The target is Immunity protein 53 from Dysgonomonas: MEFLKIKDYWTYQLPEWDNYEKEVFEKILSKLDYISIEGYIMAPEADIWKIEYKGHILRISNDLVHGCEIKTNDIDSLPLMEELIRKLPLE

The starting design is an 87-residue minibinder: RNYRYSKINPKRFLRELKSIIEGYIVFLDKHGSEDEEIIELKKEIIKVADEIKEAIDGELSKEIFEELLEKFEDIHEKVDEIFDRNL

Co-folded model of the target and the binder:
């Protein structure tokens, strides 16, 4: 799995999720084991979540310009982020 | 990085970008209006918003469009760091 490093973040795009409403997004996340939503910001162009997965902090954003992305600024989180991405529904 | 602008009228897309960065000013005013970093970022936003308006009102080349998109990305990343501090 290839991550794109943008400034301080390793980023992975989830184009399958680009069109989801906030409520649908949160419903999907709430059904996954070992995930908790630790924070949320409604930006003018995006929904932004801080999530914890198996002790690692990850960011998810659903952005008008970039679509849906998951990212981390901690290189030690990359194996867990890859694991989580493989569990996400891709439909 | 993939963008959706290739399927959207470029001037309409720039109007959306301008609206987004102007909206950041409201957030920034709440989160450190006396902070020099925040003050300088707001000045940058106003400058880029004016550049977008000029491009919308005039001739828009691919080069100008891509330059403005890059400036938007720079602002977006600075604001995203501020969001991160407030999550």
């Amino acid at each position: 799995m290839e991550f794109l490093k943008i400034k301080d973040y390793w980023t992975y795009q989830l184009p399958e999720w680009d069109n989801y409403e906030k409520e649908v997004f949160e419903k999907i996340l709430s059904k996954l084991d070992y995930i908790s939503i630790e924070g949320y910001i409604m930006a003018p162009e995006a929904d932004i979540w801080k999530i914890e997965y198996k002790g690692h902090i990850l960011r998810i954003s659903n952005d008008l310009v970039h679509g849906c992305e998951i990212k981390t600024n901690d290189i030690d989180s990359l194996p867990l982020m890859e694991e989580l991405i493989r569990k996400l529904p891709l439909e | 990085r993939n963008y959706r602008y290739s399927k959207i009228n470029p001037k309409r897309f720039l109007r959306e970008l301008k609206s987004i960065i102007e909206g950041y000013i409201v957030f920034l005013d709440k989160h450190g209006s006396e902070d020099e970093e925040i003050i300088e970022l707001k000045k940058e936003i106003i400058k880029v918003a004016d550049e977008i308006k000029e491009a919308i009102d005039g001739e828009l080349s691919k080069e100008i469009f891509e330059e403005l998109l890059e400036k938007f990305e720079d602002i977006h990343e600075k604001v995203d760091e501020i969001f991160d501090r407030n999550l």

The site on the target is built mostly from strands and loops. It offers hydrophobic side chains at I41, A43 and I48, a loop carrying L64, V65 and H66, and charges of both signs, including E45, D63, K7, R59 and K71. Nothing here is measured: both the structures and the outcomes come from computational prediction. Each variant is compared with its parent, the best design so far.

When E73Q is applied to the binder's third helix, contact with the target should weaken. The change swaps an acid for a neutral amide of similar size. Neither the starting design nor this variant can be placed reliably on the target, so no contact explains the result.

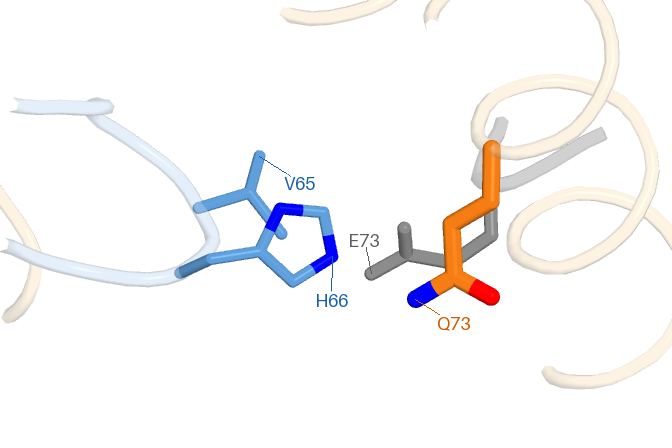
E73Q is shown with target V65 and H66, with the old side chain in gray, the new one in orange and target residues in blue. Each close-up shows one of several predicted models, with close polar atoms joined by dashes; some don't hold up in repeat predictions, and the text doesn't count them.

What N2H and L17M do together is reduce predicted binding. One puts a ring in the binder's opening loop, and the other a more flexible side chain in helix 1. The binding mode remains uncertain, and their effects cannot be separated.

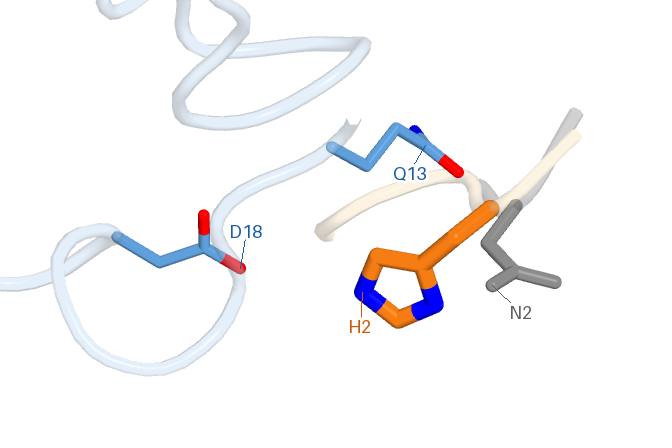
N2H is shown with target Q13 and D18.

Against the target, H76N makes for a worse binder in the prediction. A ring on helix 3 gives way to a smaller amide, but there is still no trustworthy interface to interpret.

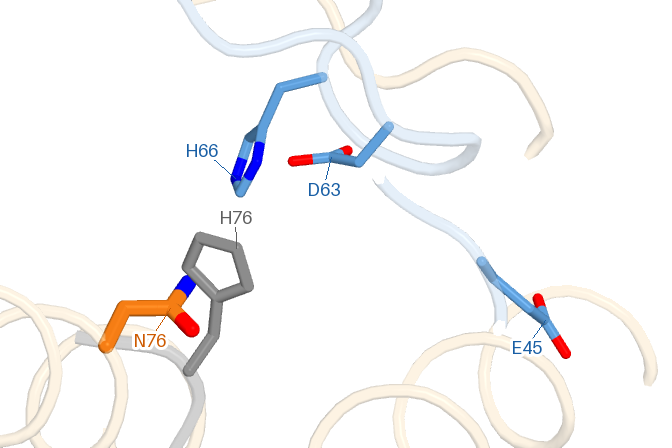
H76N is shown with target E45, D63 and H66.

With I20R, modelled binding goes down. A branched hydrophobic side chain on helix 1 becomes long and positively charged, and the binder's placement stays unresolved.

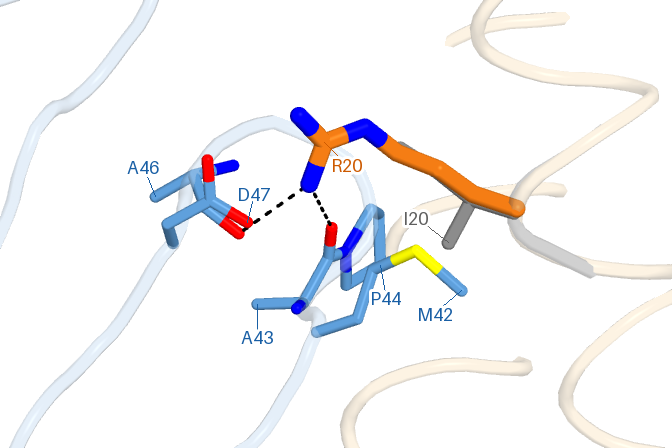
I20R is shown with target M42, A43, P44, A46 and D47, with the old binder laid onto the new pose.

When D80Q is applied, the hold on the target should loosen. This removes a negative charge from helix 3, again without dependable contacts to explain the outcome. The starting design remains the parent.

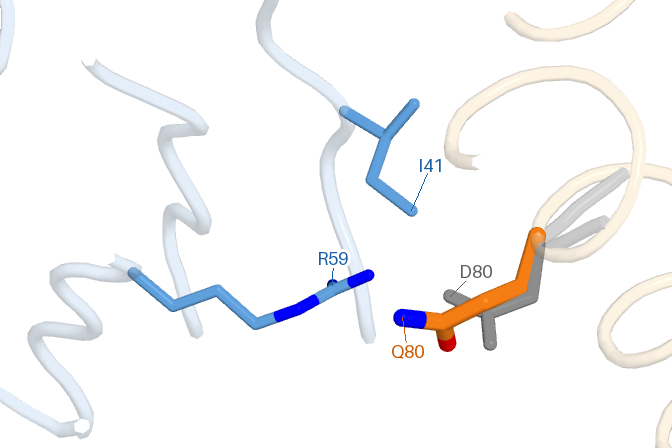
D80Q is shown with target I41 and R59, with the old binder laid onto the new pose.

What F72Y does, basically, is give predicted binding a large boost. The binder now takes up a well-defined position, with Y72 on helix 3 resting against target V65. Tyrosine keeps the aromatic ring and adds a hydroxyl, which may suit a spot where hydrophobic surface meets polar surroundings, although this contact alone doesn't explain so large a gain. This variant becomes the parent.

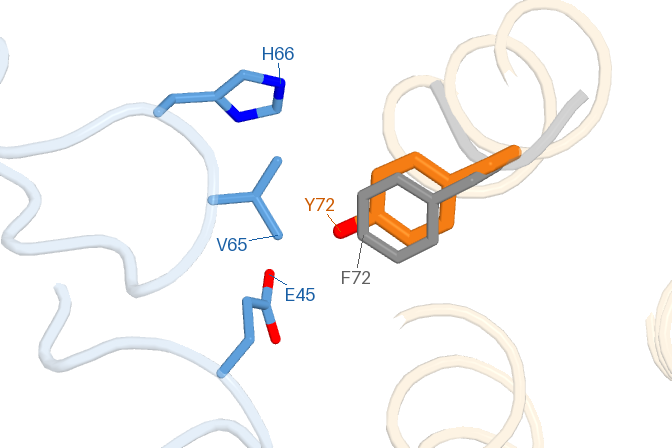
F72Y is shown with target E45, V65 and H66.

Together, I20R and D80Y make for a binder that is expected to be worse. Like the isoleucine, R20 lies against target E45, and it adds contact with V65 and salt bridges to E45 and D63. Meanwhile, Y80 touches target I48 and hydrogen bonds to D63, but the aspartate's salt bridges to target R59 and K71 are gone. Losing them is a plausible cost, though I20R also fared worse alone. Neither change is kept.

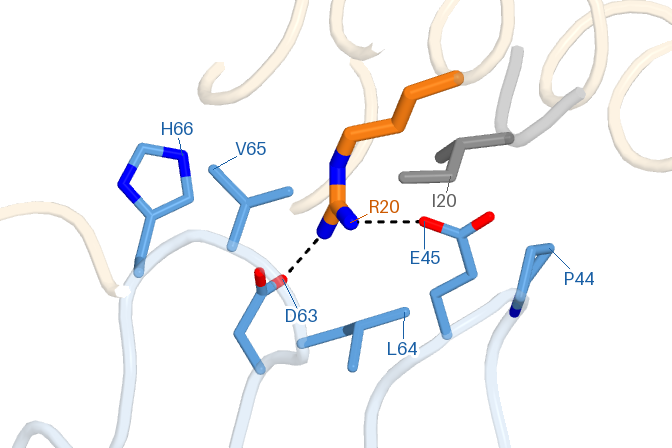
I20R is shown with target P44, E45 and D63 through H66.

What happens to predicted binding with F83I is that it goes up. The phenylalanine on helix 3 touches target I41, A43 and I48, while the smaller isoleucine touches only I48. Elsewhere, binder F27 gains contact with target I41, and binder Y5 with target V65, though binder R4 loses two polar interactions. Less bulk may let the neighbouring helix settle onto the hydrophobic patch. F83I is carried forward.

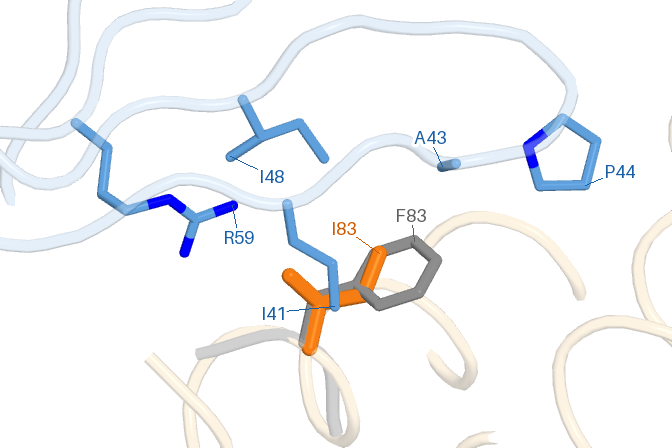
F83I is shown with target I41, A43, P44, I48 and R59.

When E16I and H31F are applied to helix 1, contact with the target should strengthen. Binder E16 has no consistent partner, and I16 only grazes target L64. Position 31 meets target I41 before and after, and phenylalanine is probably the better match for that nonpolar side chain. Binder H76 also gains a hydrogen bond to target D63. Either change could be responsible, and both join the parent.

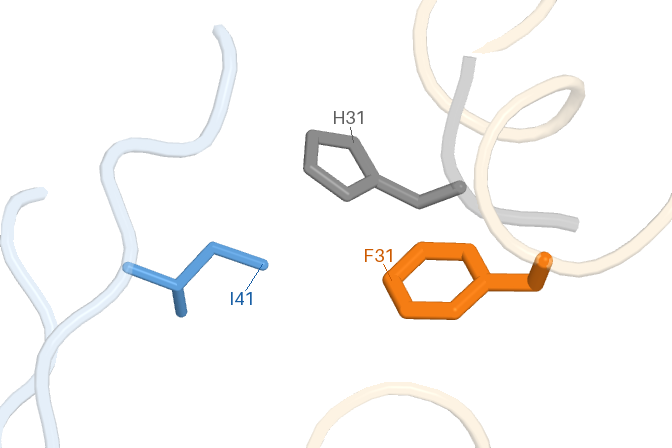
H31F is shown with target I41.

What I20E and E73Y do is sharply reduce computed binding. Position 20 still lies against target E45, but now brings a negative charge close to target D63. Position 73 trades its hydrogen bond to target H66 for simple packing, and binder R1 loses some packing too. Charge repulsion and the missing bond may both contribute, and the parent stands.

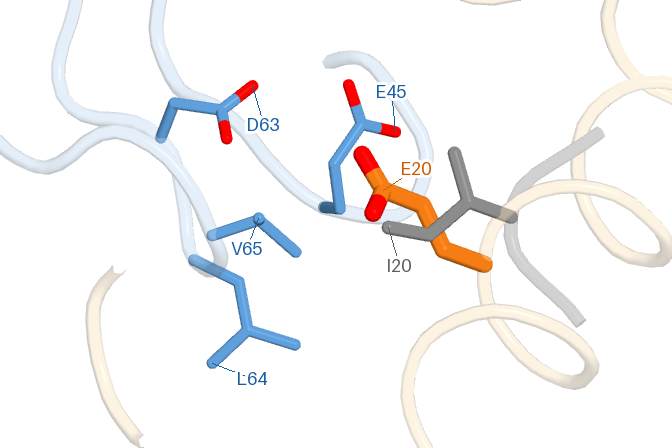
I20E is shown with target E45, D63, L64 and V65.

Against the target, Y5H and I16F make for an essentially unchanged binder in the model. Both positions face target L64: the larger F16 now makes firm contact, while H5 only skims a residue that the tyrosine leaned on. The gain may simply offset this and a few losses elsewhere. The pair is not kept.

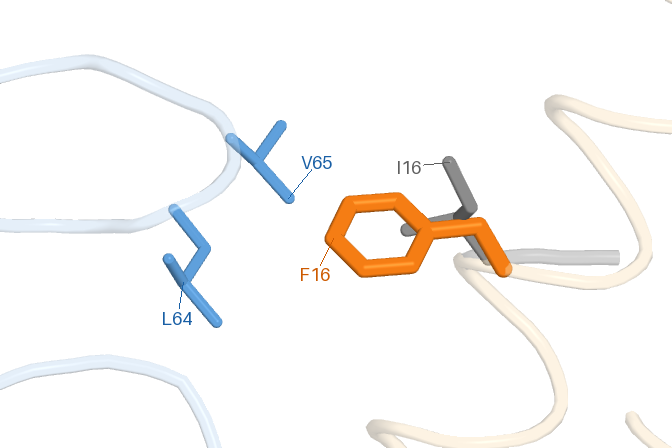
I16F is shown with target L64 and V65.

With E73D and E77D, predicted binding goes up. Each change shortens an acid on helix 3 by one carbon. D73 preserves the hydrogen bond to target H66, and D77 adds a salt bridge to target K7, which the glutamate only rested against. Binder N2 also gains packing with target Q13 and a hydrogen bond to the backbone of H66, while binder R1 gives up two contacts. The shorter acids may position their charges better, though neither is tested alone. Both enter the parent.

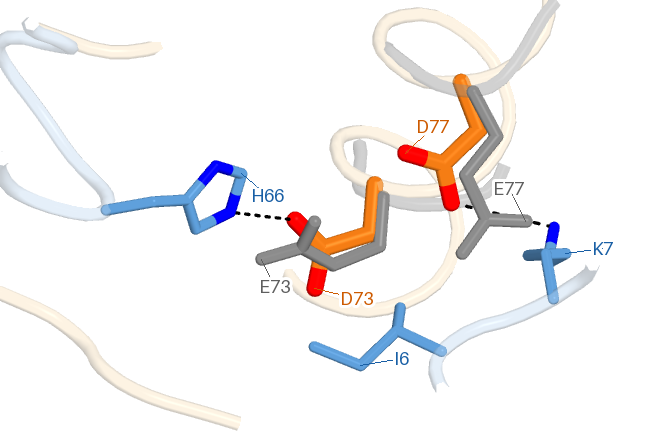
E73D and E77D are shown with target I6, K7 and H66.

When F13L is applied, binding should weaken. The phenylalanine on helix 1 reaches target V65, whereas leucine finds no lasting contact, and binder N2 loses its hold on target Q13 and H66. Hydrophobic character alone seems insufficient without the ring's reach, so F13 stays.

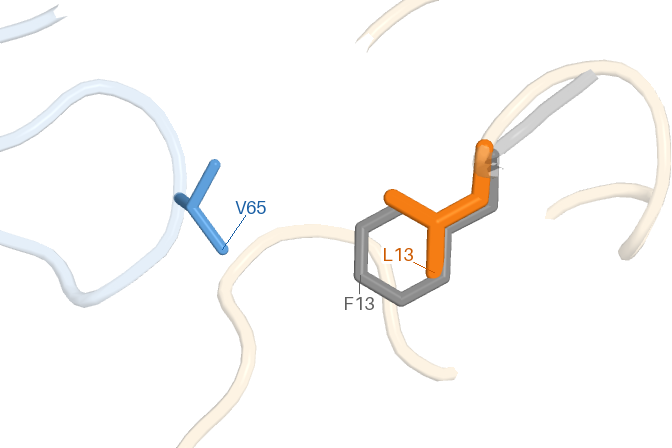
F13L is shown with target V65.

What N2L and I20N do is cut modelled binding steeply. L2 still touches target Q13, but its side chain cannot make the asparagine's hydrogen bonds to Q13 and the H66 backbone. N20 stays against target E45, offering less nonpolar surface than isoleucine. Binder R1 also loses its hydrogen bond to target H66. The lost bonds are a likely cause, but position 20 may share the blame, and both changes are dropped.

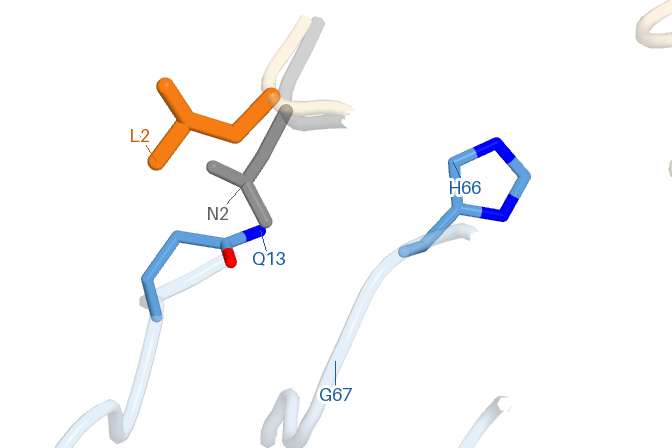
N2L is shown with target Q13, H66 and G67.

R1L makes for a far worse binder, according to the prediction. Arginine lies along target I6 and H66 and hydrogen bonds to the latter, while leucine has no stable partner. Next door, binder N2 loses its contacts as well, suggesting that R1 helps hold the opening loop in place. The parent keeps R1.

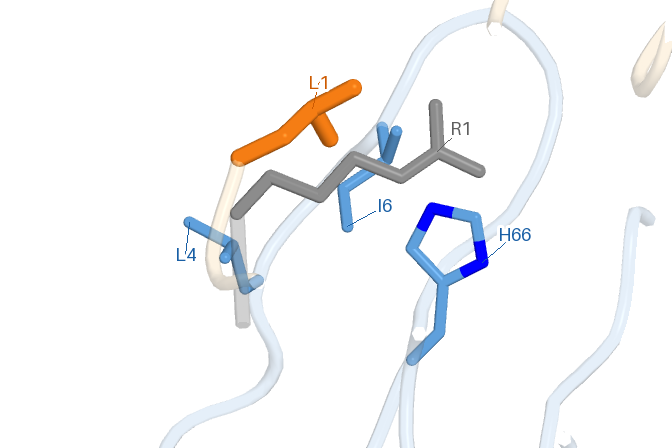
R1L is shown with target L4, I6 and H66.

What happens to expected binding with Y72Q is that it falls a long way. Glutamine loses the tyrosine's contact with target V65, and binder N2 again lets go of target Q13 and H66. Since phenylalanine also does much worse than tyrosine here, the position appears to need both the ring and its hydroxyl. Y72 stays.

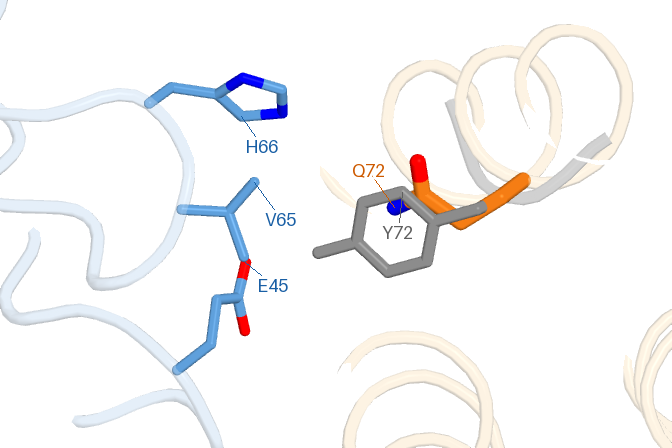
Y72Q is shown with target E45, V65 and H66.

The best design overall carries E16I, H31F, F72Y, E73D, E77D and F83I. It has a confidently modelled interface and is predicted to bind far better than the start.

Its sequence is: RNYRYSKINPKRFLRILKSIIEGYIVFLDKFGSEDEEIIELKKEIIKVADEIKEAIDGELSKEIFEELLEKYDDIHDKVDEIIDRNL

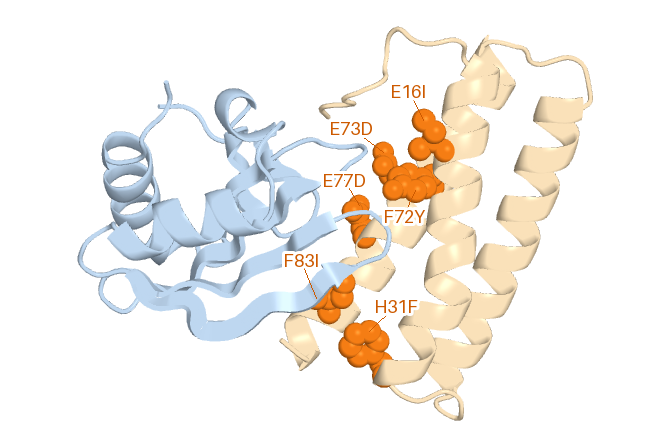
The whole final complex is shown with the target in pale blue, the binder in pale orange and the side chains that differ from the start as orange spheres.

For this target, the predictions favor a binder that surrounds target V65 with hydrophobic side chains: tyrosine at 72 and phenylalanine at 13, both supported by single changes, alongside binder L17. Over the patch at target I41, A43 and I48, the favored design places F27, F31 and L87, with isoleucine preferred to phenylalanine at 83.

Polar contacts frame this packing. In the binder's opening loop, R1 and N2 hydrogen bond to target H66 and Q13, and R4 pairs its backbone with that of target V65. Binder Y24 and H76 hydrogen bond to target E45. Short acids suit helix 3, where D73 meets target H66, D74 and D77 pair with target K7, and D80 and D84 pair with target R59, with D80 also reaching target K71.

The predictions argue against shrinking the rings at binder positions 13 and 72, putting leucine at 1 or 2, and removing the acids at 73 or 80. They also favor isoleucine at 20 over the charged and polar replacements tried, although the evidence at 2, and much of it at 20, comes from paired changes.